The target was a solute-binding protein family 3/N-terminal domain-containing protein from a Bacillota bacterium.

Target sequence: MSGNYNVIASGMTITDERKEVVNFSEPYINAGLVIITRAGEQGIKGPEDLDGKRLAVQINSTGDLAATKMQEEEGIGIVSIKRFNQATDPFLELKNGAADAVVMDLPVAGAQMKASPGVYKIIGEAFTTEEYGLALRKSDTELLKKVNNALAALKTNGKYDELYQQYFGE

Starting minibinder sequence: SFEDFVRDLLIEISEYLNKNDPEFLKTLKDIRIIIPVPKEIVPSKKFIKELKKLRLGGKPIPFIFIN

Backbone model:
Amino acid sequence: MSGNYNVIASGMTITDERKEVVNFSEPYINAGLVIITRAGEQGIKGPEDLDGKRLAVQINSTGDLAATKMQEEEGIGIVSIKRFNQATDPFLELKNGAADAVVMDLPVAGAQMKASPGVYKIIGEAFTTEEYGLALRKSDTELLKKVNNALAALKTNGKYDELYQQYFGE
Amino acid sequence: SFEDFVRDLLIEISEYLNKNDPEFLKTLKDIRIIIPVPKEIVPSKKFIKELKKLRLGGKPIPFIFIN
């Protein structure tokens, strides 16, 4: 039996190509690249602070590409970039003190950090842009407005920041 | 995890809509929420159980997991 359904799809990067077939809410998170350090790190606040630092990345990841670009093209004096096959290995390098920072996509980083609470932290917010929105059918224009109002309210009343801190903060 | 963040955000959105727009929500047909998950991840039974309790406009919300 066919029926009309209202749909909200999460986990979708907002792109012009996708906007041709769905509407997106305002972005609910930037799921781009983050810098991860040991929890006690005090000298790294953003990409510019990777000057003089040793990085660990997963080979051929977006983090590898961005770290390589920062070192080779953007003039940041990254001392070394160690590349590993497994997503867990950069975190071991960080824990062991063999690396000063990991560069990795926010969702992947969050999954890796869950296994070791209190050991690592994410520095600020993502420094590249990969915004995720909630995708709705083009016909659901009033629902979209209501969803956007809800997102705005959650960002204003502090609940969004509570959730973000709970899952990606210290 | 990231999936837990998305779940809790959707819960907060649902609660806001239920409080502030209850009559509008009654005009909706069956709402479905799609959550992409990595191919190797199976959502926990606890996670699914909590999602099945969610209501929007008094109607259950079927969550659909895709990879």
């Amino acid at each position: 039996m066919s029926g009309n359904y209202n749909v909200i799809a999460s986990g979708m990067t907002i792109t012009d190509e996708r906007k041709e077939v769905v509407n997106f809410s305002e972005p609910y998170i930037n799921a781009g690249l983050v810098i991860i350090t040991r929890a006690g790190e005090q000298g790294i606040k953003g990409p510019e602070d990777l000057d003089g630092k040793r990085l660990a990345v997963q080979i051929n990841s977006t983090g590898d590409l961005a770290a390589t670009k920062m070192q080779e093209e953007e003039g940041i004096g990254i001392v070394s970039i160690k590349r590993f096959n497994q997503a867990t290995d950069p975190f071991l390098e960080l824990k062991n003190g063999a690396a000063d920072a990991v560069v990795m996509d926010l969702p992947v980083a969050g999954a890796q950090m869950k296994a070791s609470p209190g050991v690592y932290k994410i520095i600020g917010e993502a420094f590249t842009t990969e915004e995720y929105g909630l995708a709705l059918r083009k016909s659901d224009t009033e629902l979209l407005k209501k969803v956007n109002n809800a997102l705005a309210a959650l960002k204003t009343n502090g609940k969004y920041d509570e959730l973000y801190q709970q899952y990606f903060g210290e | 995890s990231f999936e837990d963040f998305v779940r809790d955000l959707l819960i907060e959105i649902s609660e806001y809509l239920n409080k502030n727009d209850p009559e509008f929500l009654k005009t909706l047909k069956d709402i479905r929420i799609i959550i992409p998950v990595p191919k190797e991840i199976v959502p926990s039974k606890k996670f699914i159980k909590e999602l099945k309790k969610l209501r929007l406009g008094g109607k259950p919300i079927p969550f659909i997991f895709i990879n």

Every structure and every effect on binding described here was computed rather than measured.

## Step 1: position 9

The p.Leu9Ile variant was predicted to bind about as well as the starting design, which remained the running best. In the binder's first helix, Leu9 had packed against target Tyr28, Leu151 and Leu163. Isoleucine met Tyr160 and Leu163, so one hydrophobic fit apparently replaced another.

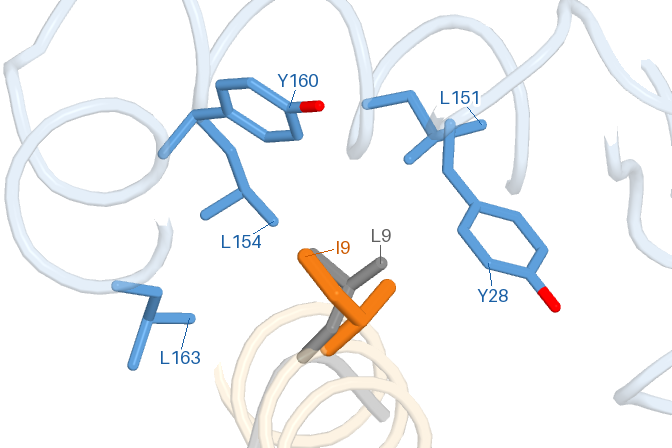
The p.Leu9Ile swap, with the old side chain in gray, the new one in orange, and target Tyr28, Leu151, Leu154, Tyr160 and Leu163 in blue. In every panel, a dashed line is a polar contact in that particular model; the description keeps to bonds found in a majority of the models.

## Step 2: position 7

The swap p.Arg7Thr left predicted binding essentially unchanged and was not kept. Binder Arg7, also in the first helix, had formed a hydrogen bond to target Tyr167. The shorter threonine made no lasting target contact, suggesting that this bond contributed little.

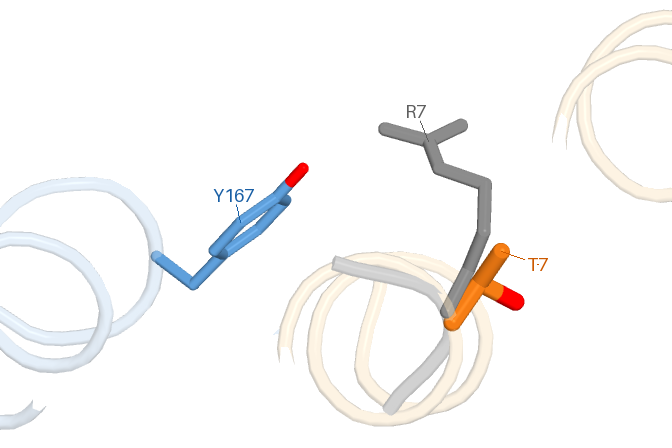
The p.Arg7Thr swap beside target Tyr167.

## Step 3: position 2

With p.Phe2His, the complex was predicted to be about as stable as before, and the running best stood. At the start of the binder's first helix, Phe2 had rested against target Ile29, Pro107, Tyr132 and Phe168. The more polar histidine retained only Tyr132, at no evident cost.

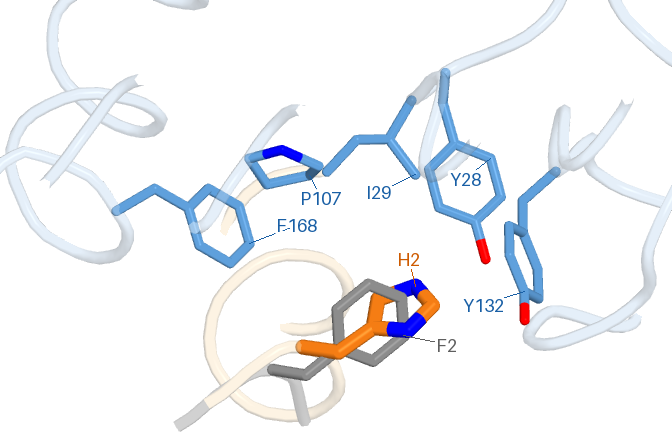
The p.Phe2His swap with target Ile29, Pro107, Tyr132 and Phe168.

## Step 4: position 16

The swap p.Tyr16Gln was predicted to have little effect on binding and was set aside. Late in the first helix, binder Tyr16 had covered target Ala150 and Ala153, whereas glutamine lay against Ala150 and Leu154. Binder Leu17 gained target Val147, while binder Leu9 and Ile13 lost target Leu151 and Ala150, respectively. The aromatic ring appeared dispensable.

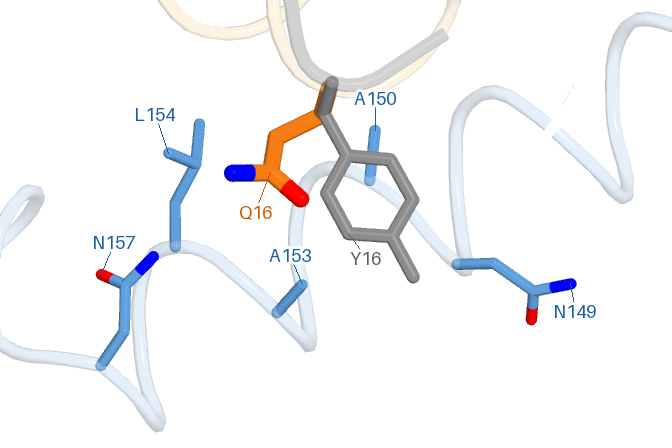
The p.Tyr16Gln swap with target Ala150, Ala153 and Leu154.

## Step 5: position 6

Predicted binding stayed level with p.Val6Ile, which was not adopted. Val6, in the binder's first helix, had only grazed target Ser10 and Tyr28. Isoleucine brushed Gly11 as well, but its extra carbon produced no firm packing.

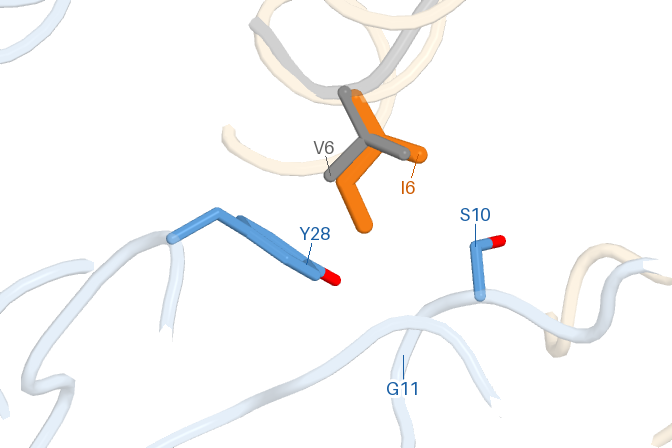
The p.Val6Ile swap near target Ser10, Gly11 and Tyr28.

## Step 6: position 2

The swap p.Phe2Val was predicted neither to stabilize nor to destabilize the complex appreciably, so the binder kept Phe2. The small valine touched target Phe168 but gave up Ile29, Pro107 and Tyr132. As with histidine, the loss of the phenyl ring's broad packing seemed to matter little.

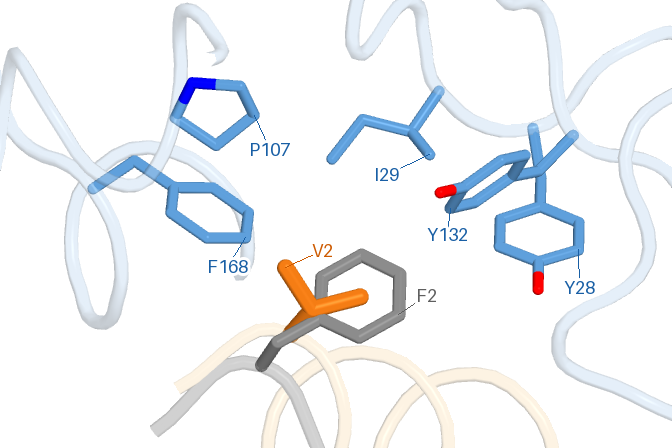
The p.Phe2Val swap with target Ile29, Pro107, Tyr132 and Phe168.

## Step 7: position 17

The p.Leu17Tyr variant was predicted to bind far worse than the running best and was discarded. Near the end of the first helix, binder Leu17 had leaned on target Lys146. Tyrosine kept that contact, formed a hydrogen bond to the Lys146 backbone and reached Ala150. However, the binder shifted, and its Asp21, Leu28 and Lys29 lost their packing against target Lys146, Asn6 and Asn4, respectively. The bulky ring may have fitted only at the expense of the surrounding interface.

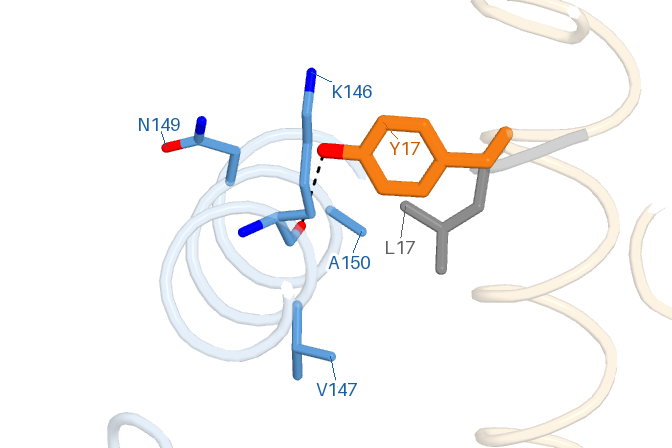
The p.Leu17Tyr swap with target Lys146, Val147, Asn149 and Ala150.

## Step 8: position 7

Introducing p.Arg7Trp made no clear difference to predicted binding, and the running best was unchanged. Despite its large surface, tryptophan found no stable partner to replace the arginine's hydrogen bond with target Tyr167. Elsewhere, binder Phe2 gained target Ala31, and binder Ile13 lost target Ala150.

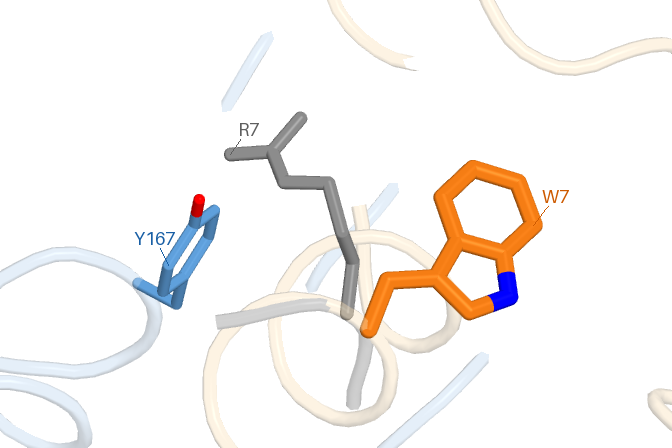
The p.Arg7Trp swap beside target Tyr167.

## Step 9: position 2

A binder carrying p.Phe2Glu was predicted to bind much like the running best and was not taken forward. Glutamate, like valine, preserved only the contact with target Phe168. Tolerance of a charge suggested that this end of the helix was accessible to water.

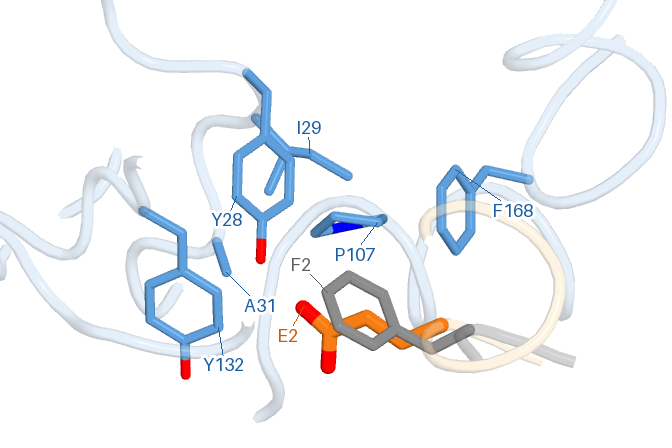
The p.Phe2Glu swap with target Ile29, Pro107, Tyr132 and Phe168.

## Step 10: position 7

The swap p.Arg7Tyr was predicted to be neutral for the stability of the complex and was dropped. The hydrogen bond to target Tyr167 disappeared, and the new ring did not settle against the target. Binder Pro36 also lost contact with target Gly11.

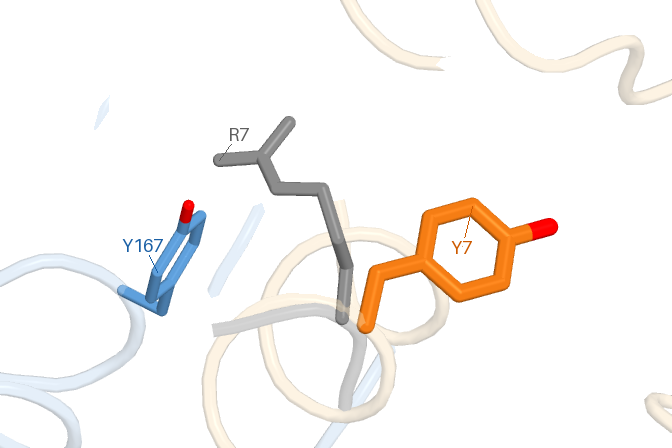
The p.Arg7Tyr swap beside target Tyr167.

## Step 11: position 7

The p.Arg7Ile variant was predicted to bind about equally well, and the starting design remained the running best. Isoleucine could not form the hydrogen bond to target Tyr167 and made no persistent contact instead. Binder Leu28 lost target Asn6, and binder Pro36 lost target Ser10 and Gly11. Position 7 had thus accepted polar, aromatic and aliphatic replacements.

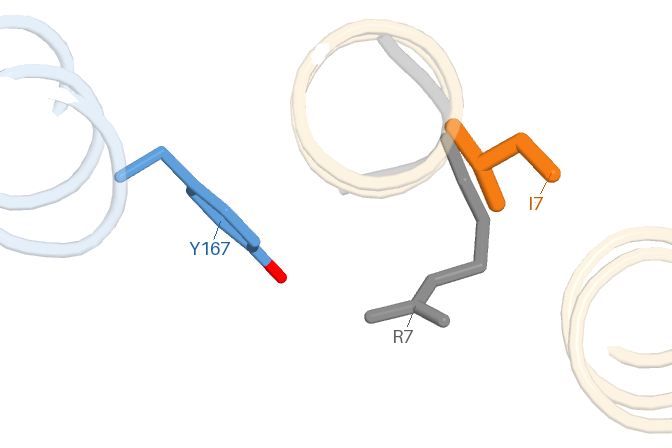
The p.Arg7Ile swap beside target Tyr167.

## Step 12: position 16

With p.Tyr16Val, predicted binding was about the same, so the binder retained Tyr16. Like glutamine, valine kept target Ala150 and exchanged Ala153 for Leu154. Binder Leu9 and Leu17 gained target Tyr160 and Val147, respectively, while binder Ile13 lost target Ala150. Small adjustments along the helix may have compensated for the missing ring.

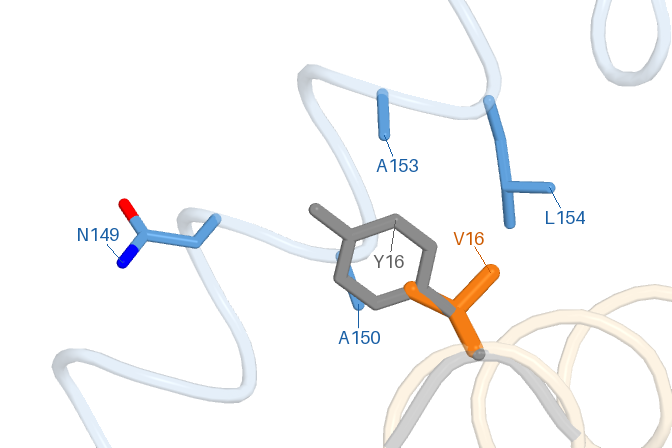
The p.Tyr16Val swap with target Ala150, Ala153 and Leu154.

## Step 13: position 8

The swap p.Asp8Leu hardly moved the predicted stability of the complex and was not retained. Asp8, in the binder's first helix, had packed against target Leu163 and Tyr167 and formed a hydrogen bond to the latter. Leucine preserved only the packing. Hydrogen bonds from binder Arg7 to target Tyr167 and from the binder's Lys29 backbone to target Asn6 were also lost. Polar bonding to Tyr167 therefore appeared optional.

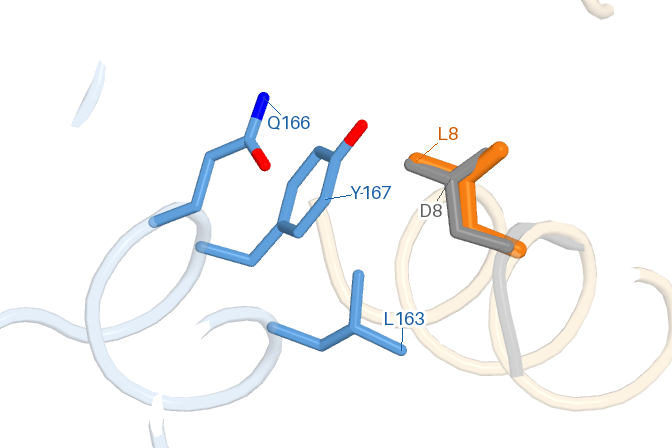
The p.Asp8Leu swap with target Leu163, Gln166 and Tyr167.

## Step 14: position 24

The p.Phe24Asn variant was predicted to bind better and became the running best. In the binder's second helix, Phe24 had pressed against target Glu142, Leu143 and Lys146, whereas the small, polar asparagine only skimmed Lys146. The binder moved on the target. Its Leu9, Glu12 and Leu17 gained target Tyr160, Lys159 and Ala150, respectively, while its Phe2, Leu28 and Lys29 lost target Tyr132, Asn6 and Asn4. Because asparagine itself made so little contact, the benefit was probably indirect: removing a large ring from a partly charged patch may have let the binder settle more favorably.

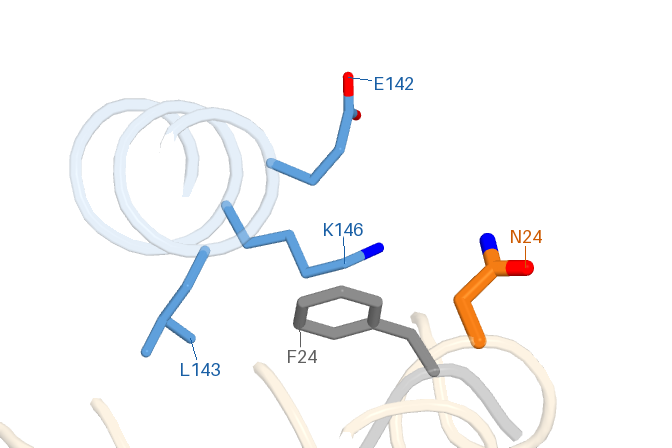
The p.Phe24Asn swap with target Glu142, Leu143 and Lys146.

## Step 15: position 40

Added to the Asn24 design, p.Glu40Arg was predicted to destabilize the complex and was rejected. Glu40, in a binder loop, had lain against target Val108, close to the like charge of target Asp105. Reversing the charge might have offered a salt bridge, but arginine formed no lasting target contact. Nearby, binder Ile35 and Ile41 lost target Leu134 and Pro107, and binder Pro36 lost its backbone hydrogen bond to target Tyr28. These losses apparently outweighed the contacts that binder Phe2, Leu28 and Ile34 gained with target Tyr132, Lys146 and Val22.

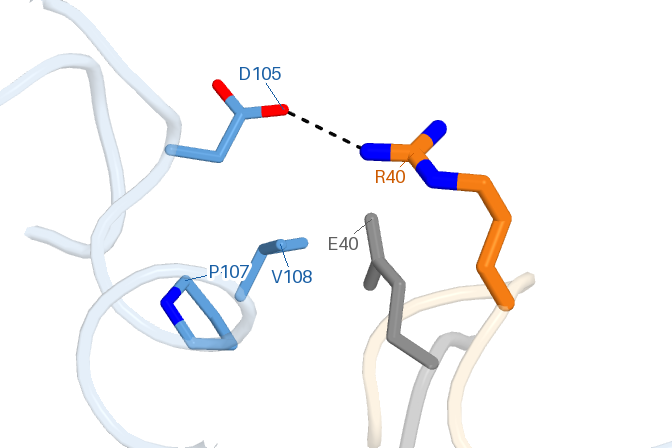
The p.Glu40Arg swap with target Asp105, Pro107 and Val108.

## Step 16: position 5

A binder with p.Phe5Glu was predicted to bind worse, so the running best kept Phe5. This ring in the first helix had nestled among target Ile29, Tyr160, Leu163, Tyr164, Tyr167 and Phe168. Glutamate packed against only Leu163, Tyr167 and Phe168, although it added a hydrogen bond to the Tyr164 backbone. That bond probably could not repay the lost packing and the cost of placing a charge in a hydrophobic pocket.

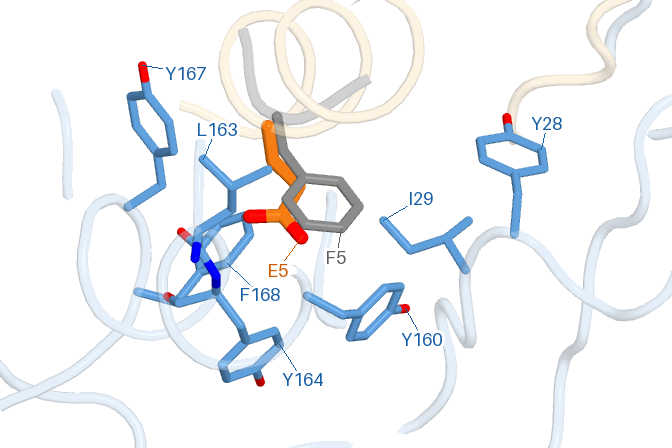
The p.Phe5Glu swap with target Ile29, Tyr160, Leu163, Tyr164, Tyr167 and Phe168.

## Step 17: position 62

The swap p.Pro62Arg was predicted to stabilize the complex and joined Asn24 in the running best. In the binder's second strand, proline and arginine both rested against target Tyr5. Elsewhere, binder Leu25 gained packing against target Lys146 as binder Asp21 lost it. These small changes did not explain the improvement. Proline lacks a backbone NH and often suits strands poorly, so its removal may have helped the binder's own fold.

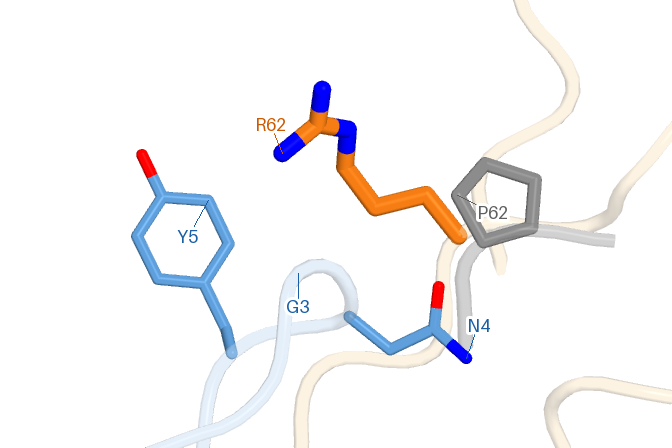
The p.Pro62Arg swap with target Gly3, Asn4 and Tyr5.

## The final design

The overall best design carried p.Phe24Asn/p.Pro62Arg and was predicted to bind far better than the starting design.

Final minibinder sequence: SFEDFVRDLLIEISEYLNKNDPENLKTLKDIRIIIPVPKEIVPSKKFIKELKKLRLGGKPIRFIFIN

Its interface was modelled with confidence. The first helix occupied much the same surface as at the start, but the first strand had changed partners. Initially, binder Arg32 and Ile34 had paired with the target backbone at Asn6, Ile8 and Ser10. In the final complex, Ile34 paired with target Ala135, and binder Asp30 formed a salt bridge with target Arg137.

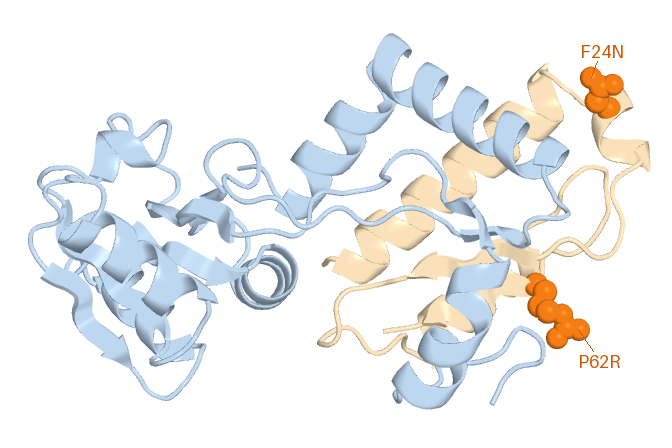
The final complex, with the target in pale blue, the binder in pale orange, and binder Asn24 and Arg62 as orange spheres.

## What the target favored

The predictions favored a helix presenting a hydrophobic face to the target's helical surface between Lys146 and Phe168. The clearest anchor was binder Phe5, whose aromatic pocket suited a nonpolar ring better than glutamate. Binder Leu9, Leu10, Ile13 and Leu17 continued that face. Position 9 accepted isoleucine, whereas position 17 strongly favored leucine over the bulkier tyrosine. Leu10, Ile13, the strand pairing at Ile34 and the salt bridges from Asp21 and Asp30 belonged to the modelled interface but were not tested directly.

Beyond that helix, the predictions favored small, polar asparagine over phenylalanine at binder position 24, arginine over proline at 62, and glutamate over arginine at 40. Positions 2, 6, 7, 8 and 16 tolerated every replacement tried, without benefit. On this computed evidence, the changes to avoid were a negative charge in the pocket around position 5, a bulky ring at 17 or 24, and a charge reversal at 40, despite the nearby target Asp105.